Target, a putative DNA-binding protein from Brevibacillus (possibly one domain of it): MILLETVGQRIRKLRKANNWTQEQFANRVNVSPQKVSNWERDYTSPSVEDIARIAQICNTESDYILTGRTSPLTSSAKSDKHLSEFENLFFFELDKLSEEDKKKALEHVRYLRYIAEQQK

Starting design, a 63-residue minibinder: SNLSPRESREIGMEIMELMSDAARIMSLRQMRREIEKNAKSLSPRAVLIARAALSKGYVEANQ

A model of the two together, with the target as the first chain:
């Protein structure tokens, strides 16, 4: 029986394939080592920006990290495609949300905008 | 209560616009902290969507 890999498990595999410690990997991604540890344990989820940087640094595709559906062997990702890939992933994930969750996400973002305005 | 594909994309565009506006005011680190503080009230996918919009706003600000 094959168990379903998580995003965190794929990140760990990519890090180990490059012989990096969590600290070395975190420095390359520009995050804390604790954040890498939390991703790999599935305690938190990386941002889409973080996923794009991981894909670039590890020479793989963001889609592999998110879903595991493409080959982990890659240099096929082109550097100038990271922004368009980001947009595709954003709408791809948005389309999977229920109507209720889409509205909750919008409401949350409105709240974050409000909080930002209060800190001016 | 059922969203058309067009309405769904309009929600996504509004999310991206709002987060782009917020990115001009609040640092990326502060915004990530606020998202994480509220993450348990959202589904994991909704959290991912909010983080995606934030990341896009900061990338655009650096272009």
């Amino acid at each position: 029986m094959i168990l379903l890999e998580t995003v965190g498990q794929r990140i760990r595999k990519l890090r180990k394939a490059n012989n990096w410690t969590q600290e070395q990997f975190a420095n390359r991604v520009n995050v804390s080592p604790q954040k890498v540890s939390n991703w790999e344990r599935d305690y938190t989820s990386p941002s889409v920006e973080d996923i794009a940087r991981i894909a670039q640094i590890c020479n793989t595709e963001s889609d592999y990290i998110l879903t595991g559906r493409t080959s982990p062997l890659t240099s096929s990702a082109k550097s100038d495609k990271h922004l368009s890939e980001f947009e595709n992933l954003f709408f791809f994930e948005l389309d999977k949300l229920s109507e209720e969750d889409k509205k909750k996400a919008l409401e949350h973002v409105r709240y974050l905008r409000y909080i930002a305005e209060q800190q001016k | 209560s059922n969203l058309s594909p067009r309405e769904s994309r309009e929600i996504g565009m509004e999310i991206m616009e709002l987060m782009s506006d917020a990115a001009r005011i609040m640092s990326l680190r502060q915004m990530r902290r606020e998202i994480e503080k509220n993450a348990k009230s959202l589904s994991p996918r909704a959290v991912l969507i909010a983080r995606a919009a934030l990341s896009k706003g900061y990338v655009e600000a650096n272009q």

The site lay in the target's largely helical C-terminal region, from Leu83 to Lys120, where aromatic and aliphatic side chains alternate with charged ones. The starting design had no reliably modelled position on it. Nothing was measured experimentally; all structures and binding effects were computational predictions. In each round, a script mutated the best design so far, the incumbent.

## Round 1: positions 49 and 52

For variant I49A/A52G, predicted target affinity was lower than the incumbent's. Both mutations trimmed side chains in binder helix 3, and glycine tends to destabilise helices. Neither design docked convincingly, however, so contacts could not explain the result.

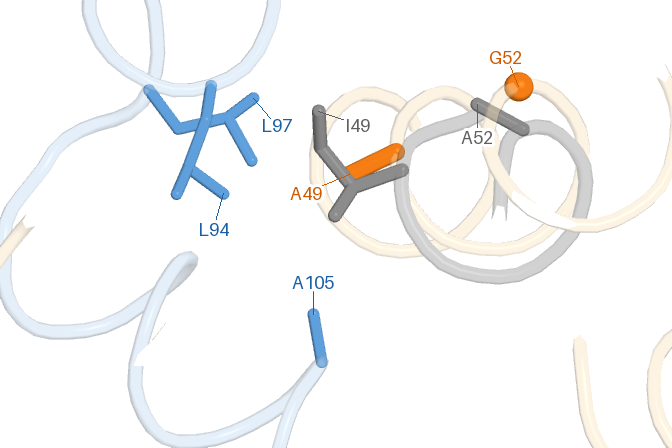
I49A and A52G near target Leu94, Leu97 and Ala105, with the old binder laid onto the new pose (old side chains gray, new ones orange, target residues blue). Each close-up shows one of several predicted models, with close polar atoms joined by dashes; only those that persist from model to model count as bonds in the text.

## Round 2: positions 21 and 56

D21R with K56R left the design a weaker predicted binder. One mutation reversed a charge in binder helix 1, and the other preserved a charge in helix 3. The binding mode remained unresolved, leaving the cause unclear.

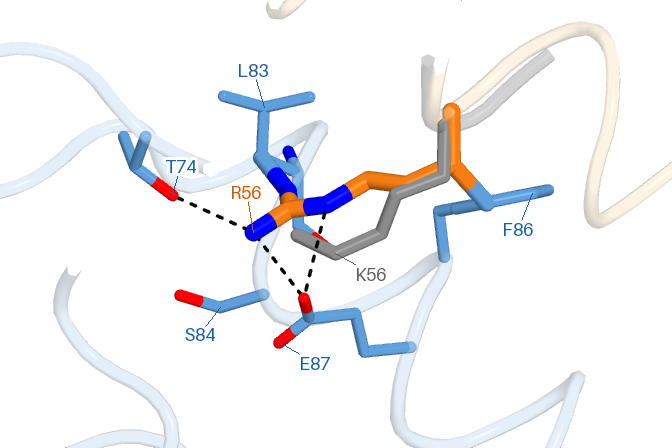
K56R near target Leu83, Phe86 and Glu87, with the old binder laid onto the new pose.

## Round 3: positions 3 and 55

With the incumbent as the baseline, L3Y and S55N kept predicted affinity about level. An aromatic ring in the binder's N-terminal loop and an amide in helix 3 brought no dependable pose, and the starting design stayed.

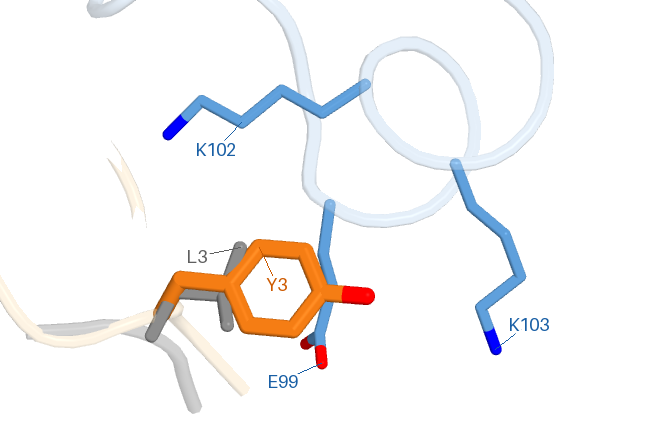
L3Y near target Glu99, Lys102 and Lys103, with the old binder laid onto the new pose.

## Round 4: positions 22 and 38

Variant A22I/N38L had higher predicted affinity than the incumbent and replaced it. A well-defined complex now emerged. Binder Ile22, in helix 1, packed against target Leu112, Arg113 and Ala116, while Leu38, in helix 2, met target Tyr111 and Leu112. Larger nonpolar side chains converging on Leu112 plausibly anchored the binder, although neither mutation could be credited alone.

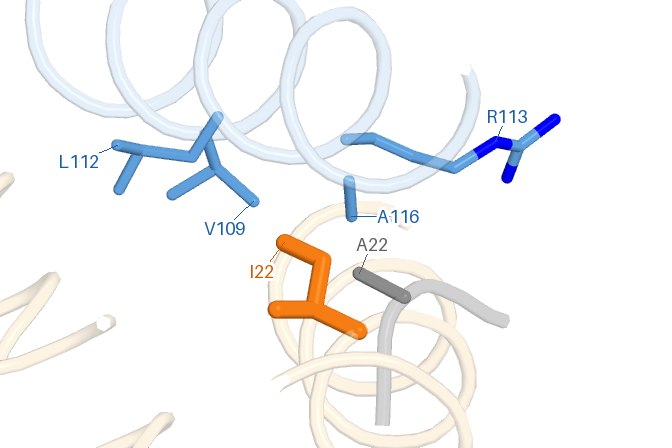
A22I beside target Val109, Leu112, Arg113 and Ala116.

## Round 5: positions 3 and 8

L3E and S8R together made a weaker binder in the prediction. Binder Leu3 had rested on target Glu99 and Lys103, with a backbone hydrogen bond to Glu99, and Ser8, in helix 1, had hydrogen-bonded to target Lys102. The variant could not be placed reliably. Like-charge repulsion may have contributed, between Glu3 and Glu99 or between Arg8 and Lys102.

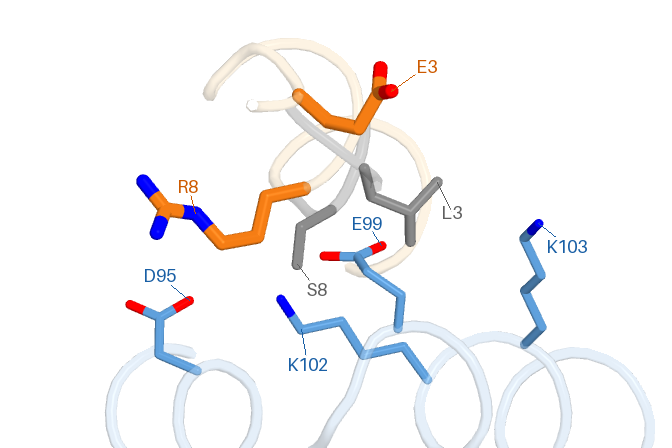
S8R and L3E near target Asp95, Glu99, Lys102 and Lys103.

## Round 6: positions 9 and 15

Relative to the incumbent, R9M with I15V sharply lowered predicted affinity. In binder helix 1, Arg9 had only grazed target Phe91, whereas Ile15 had packed against target Phe90, Ala105 and Leu106. No clear binding mode survived. The shorter valine may have underfilled that hydrophobic patch, but its effect was not separated from that of R9M.

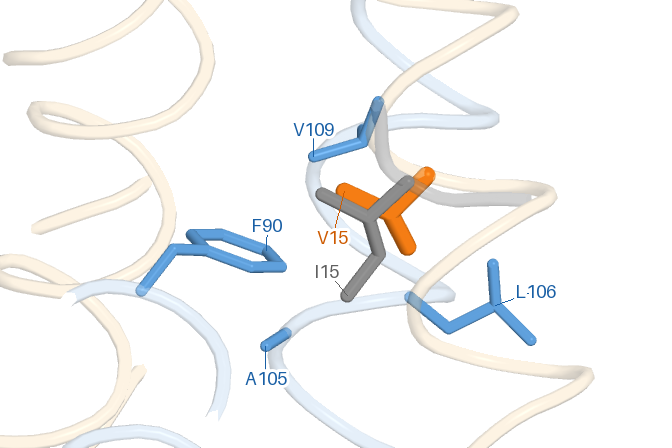
I15V near target Phe90, Ala105, Leu106 and Val109, with the variant laid onto the earlier pose.

## Round 7: positions 16 and 56

For variant M16Q/K56Q, computed affinity fell far below the incumbent's. Binder Met16, in helix 1, had lain against target Phe90 and Phe91. Lys56, in helix 3, had touched target Phe86 and formed a salt bridge with Glu87. Glutamine offered neither methionine's nonpolar surface nor lysine's charge, and either loss could have left the pose unresolved.

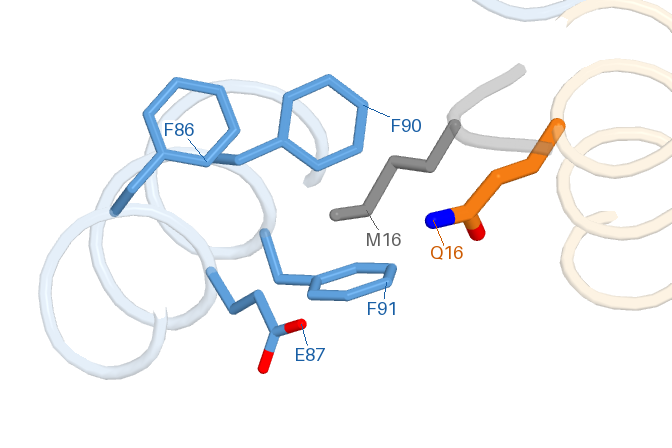
M16Q near target Phe86, Glu87, Phe90 and Phe91, with the variant laid onto the earlier pose.

## Round 8: positions 8 and 50

S8Y with A50G left a much weaker predicted binder, which no longer docked convincingly. Tyrosine, like arginine earlier, put a bulky group where the small binder Ser8 had hydrogen-bonded to target Lys102, suggesting limited room. Binder Ala50 had made no consistent target contact, but glycine there might have loosened helix 3.

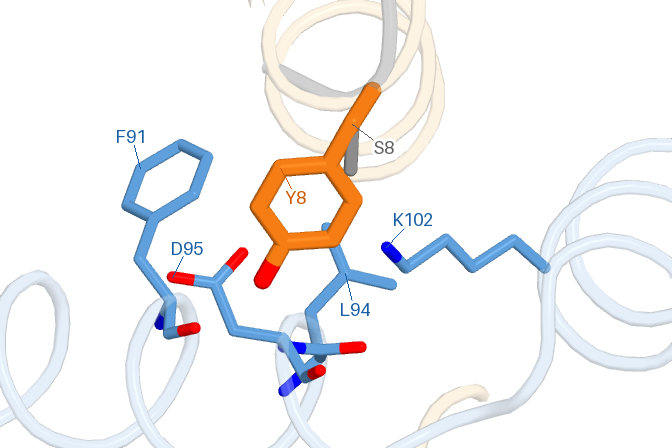
S8Y near target Phe91, Leu94, Asp95 and Lys102, with the variant laid onto the earlier pose.

## Round 9: position 38

Against the incumbent, L38T kept predicted affinity near baseline. Binder Thr38 exchanged leucine's packing on target Tyr111 and Leu112 for packing and a hydrogen bond with His108. Binder Glu34 also left target Leu112, and the salt bridge from binder Lys56 to target Glu87 disappeared. The new bond may have offset these losses, but the incumbent kept Leu38.

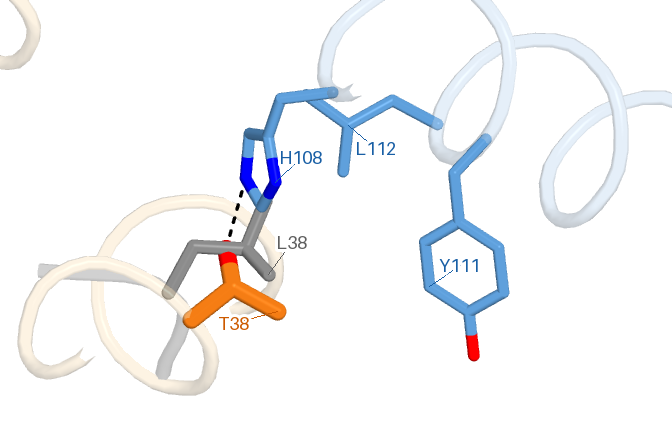
L38T beside target His108, Tyr111 and Leu112.

## Round 10: position 38

Variant L38K showed lower predicted affinity than the incumbent. Its pose was uncertain once lysine replaced the binder leucine that had met target Tyr111 and Leu112. Since neutral threonine had been tolerated, the difficulty was probably a long, positively charged side chain rather than polarity itself.

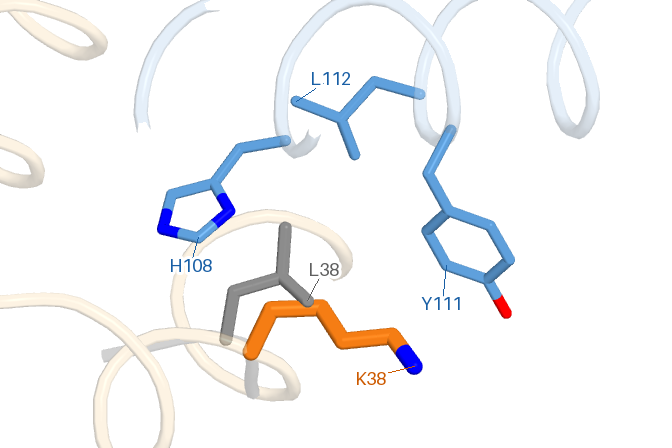
L38K near target His108, Tyr111 and Leu112, with the variant laid onto the earlier pose.

## Round 11: positions 14 and 34

E14K with E34R produced a weaker binder by prediction, with no settled pose. Binder Glu14, in helix 1, had packed on target Leu106 and paired with Arg110, while Glu34, in helix 2, had touched target Leu112. Lysine at position 14 would have turned attraction to Arg110 into repulsion, although either charge reversal could have mattered.

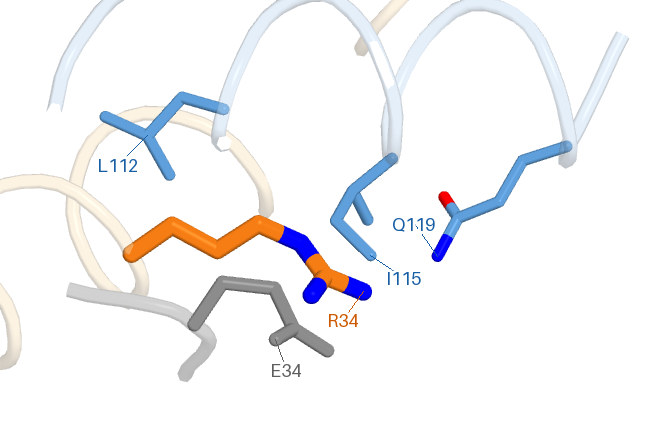
E34R near target Leu112, Ile115 and Gln119.

## Round 12: positions 26 and 51

Compared with the incumbent, M26F and R51L raised predicted affinity, and both were carried forward. Binder Phe26, in the loop after helix 1, kept methionine's contacts with target Ile115 and Ala116 and added Gln119. In helix 3, Arg51 had lacked a stable target contact, but Leu51 packed on target Phe90. The binder shifted, with Arg45 leaving target Leu97 and Ile49 leaving target Phe90 and Glu93. Better nonpolar coverage at the two sites was a plausible joint explanation.

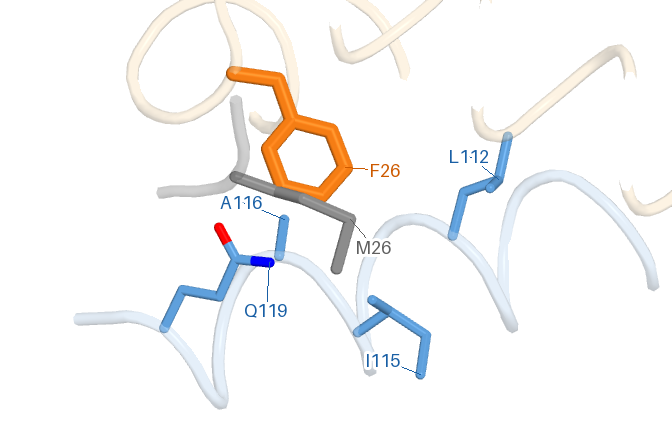
M26F beside target Leu112, Ile115, Ala116 and Gln119.

## Round 13: position 9

For variant R9D, predicted affinity was below the incumbent's. Binder Asp9 retained arginine's contact with target Phe91 and gained a salt bridge to Lys102. As the pose moved, helix 3 gained contacts with target Phe86, Glu87 and Phe90. However, binder Ser8 lost its hydrogen bond to Lys102, and Leu3 and Asp21 lost packing on target Glu99 and Arg113, respectively. The new interactions apparently did not repay those displaced.

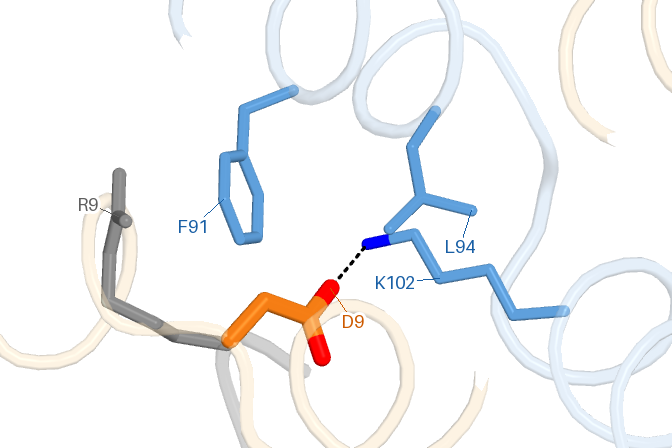
R9D beside target Phe91, Leu94 and Lys102.

## Round 14: positions 21 and 25

D21E with I25L left the design a weaker predicted binder, and its pose shifted. In binder helix 1, Glu21 kept aspartate's salt bridge to target Arg113 but lost the accompanying packing and approached the like-charged target Glu117. Leu25 touched only target Ala116, whereas isoleucine had also reached Glu117 and Lys120. Length and branching thus seemed to matter even in conservative mutations.

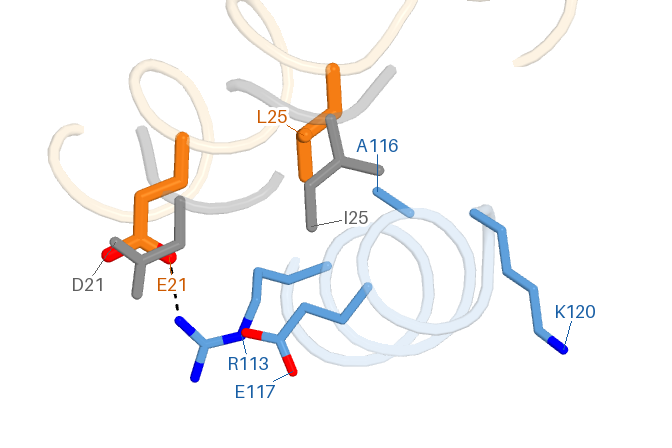
I25L and D21E beside target Arg113, Ala116, Glu117 and Lys120.

## Round 15: position 34

With the incumbent as the baseline, E34Y lowered computed affinity. Binder Tyr34 packed on target Leu112, as glutamate had. The binder repositioned, and its Arg45 formed a salt bridge with target Glu93 while pressing against the like-charged Lys96. These mixed changes did not clearly explain the decline.

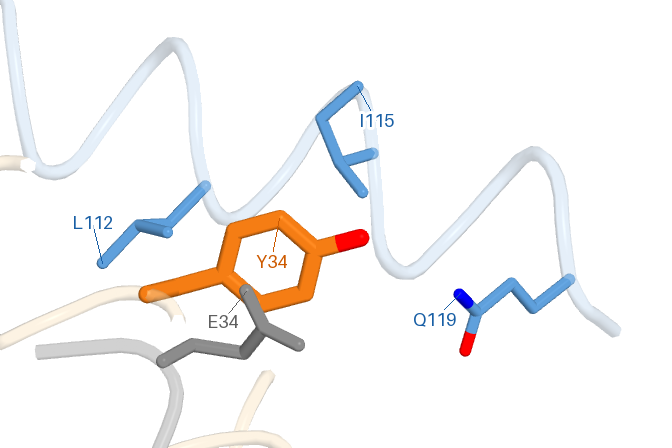
E34Y beside target Leu112, Ile115 and Gln119.

## Round 16: positions 14 and 54

Variant E14Y/L54F had lower predicted affinity than the incumbent. Binder Tyr14 stayed on target Leu106 but forfeited the salt bridge to Arg110. In helix 3, Leu54 had brushed target Phe86, whereas Phe54 found no lasting partner. The shifted binder gained packing on target Phe86, Phe90 and Leu97 but lost some on Lys102 and Arg113. Together with round 11, this suggested a preference for an acid at position 14, though neither round isolated it.

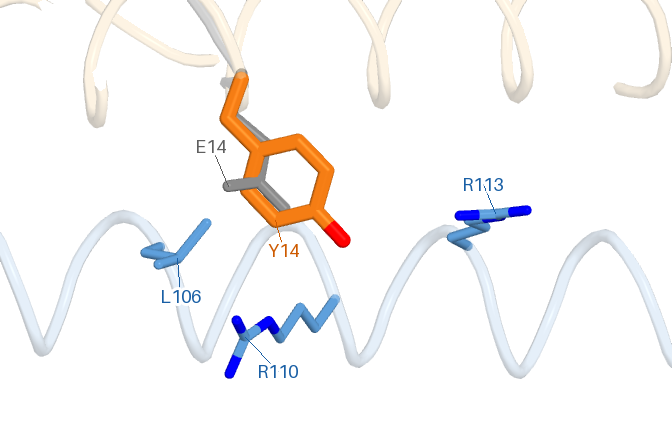
E14Y beside target Leu106, Arg110 and Arg113.

## Round 17: positions 19 and 25

M19Q with I25R made a far weaker predicted binder, with no reliable pose. In binder helix 1, Met19 had covered target Val109, and Ile25 had packed on target Ala116, Glu117 and Lys120. Replacing both with a polar or charged residue probably disrupted this packing, although their separate shares were unknown.

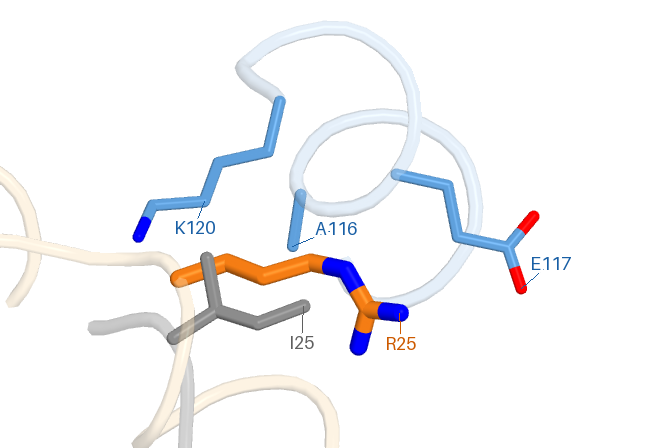
I25R near target Ala116, Glu117 and Lys120.

## Round 18: position 44

Relative to the incumbent, P44E greatly raised predicted affinity and was retained. In binder helix 3, Pro44 had rested on target Asp101. Glu44 instead packed on target Ala105 and hydrogen-bonded to His108, a bond unavailable to proline's side chain. New packing also appeared between binder Ile15 and target Leu94, Met16 and target Phe86, and Phe26 and target Leu112. The mutation therefore seemed to seat the whole binder more closely.

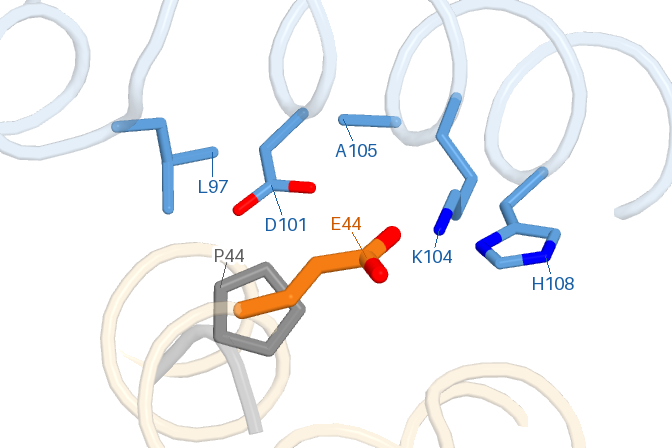
P44E beside target Asp101, Lys104, Ala105 and His108.

## What the predictions favored

The best design carried A22I, M26F, N38L, P44E and R51L. It had a confidently modelled interface and was predicted to bind far better than the starting design.

Final sequence: SNLSPRESREIGMEIMELMSDIARIFSLRQMRREIEKLAKSLSERAVLIALAALSKGYVEANQ

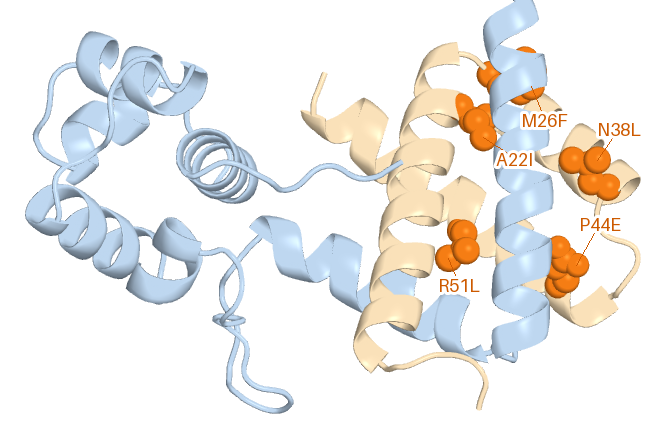
The whole final complex, with the target pale blue, the binder pale orange and the side chains that differ from the start as orange spheres.

The predictions favored a broad nonpolar binder face. Binder Ile15, Met16, Met19 and Leu51 surrounded target Phe90, while Ile11 and Leu18 covered target Leu106 and Val109. Binder Ile22, Ile25, Phe26 and Leu38 continued the packing along the target from Tyr111 to Lys120. Position 38 accepted either leucine or threonine.

Around this face, the favored polar residues had specific partners: binder Glu14 with target Arg110, Asp21 with target Arg113, the small Ser8 with target Lys102, and Glu44 with target His108. Glu44 had the clearest support, because its gain came from a single mutation.

Among single mutations, the predictions disfavored Asp9, Tyr34 and Lys38 in the binder. Paired mutations, less conclusively, argued against shrinking or adding polarity to the packed residues of helix 1, enlarging Ser8, removing the acid at position 14, or placing like charges together.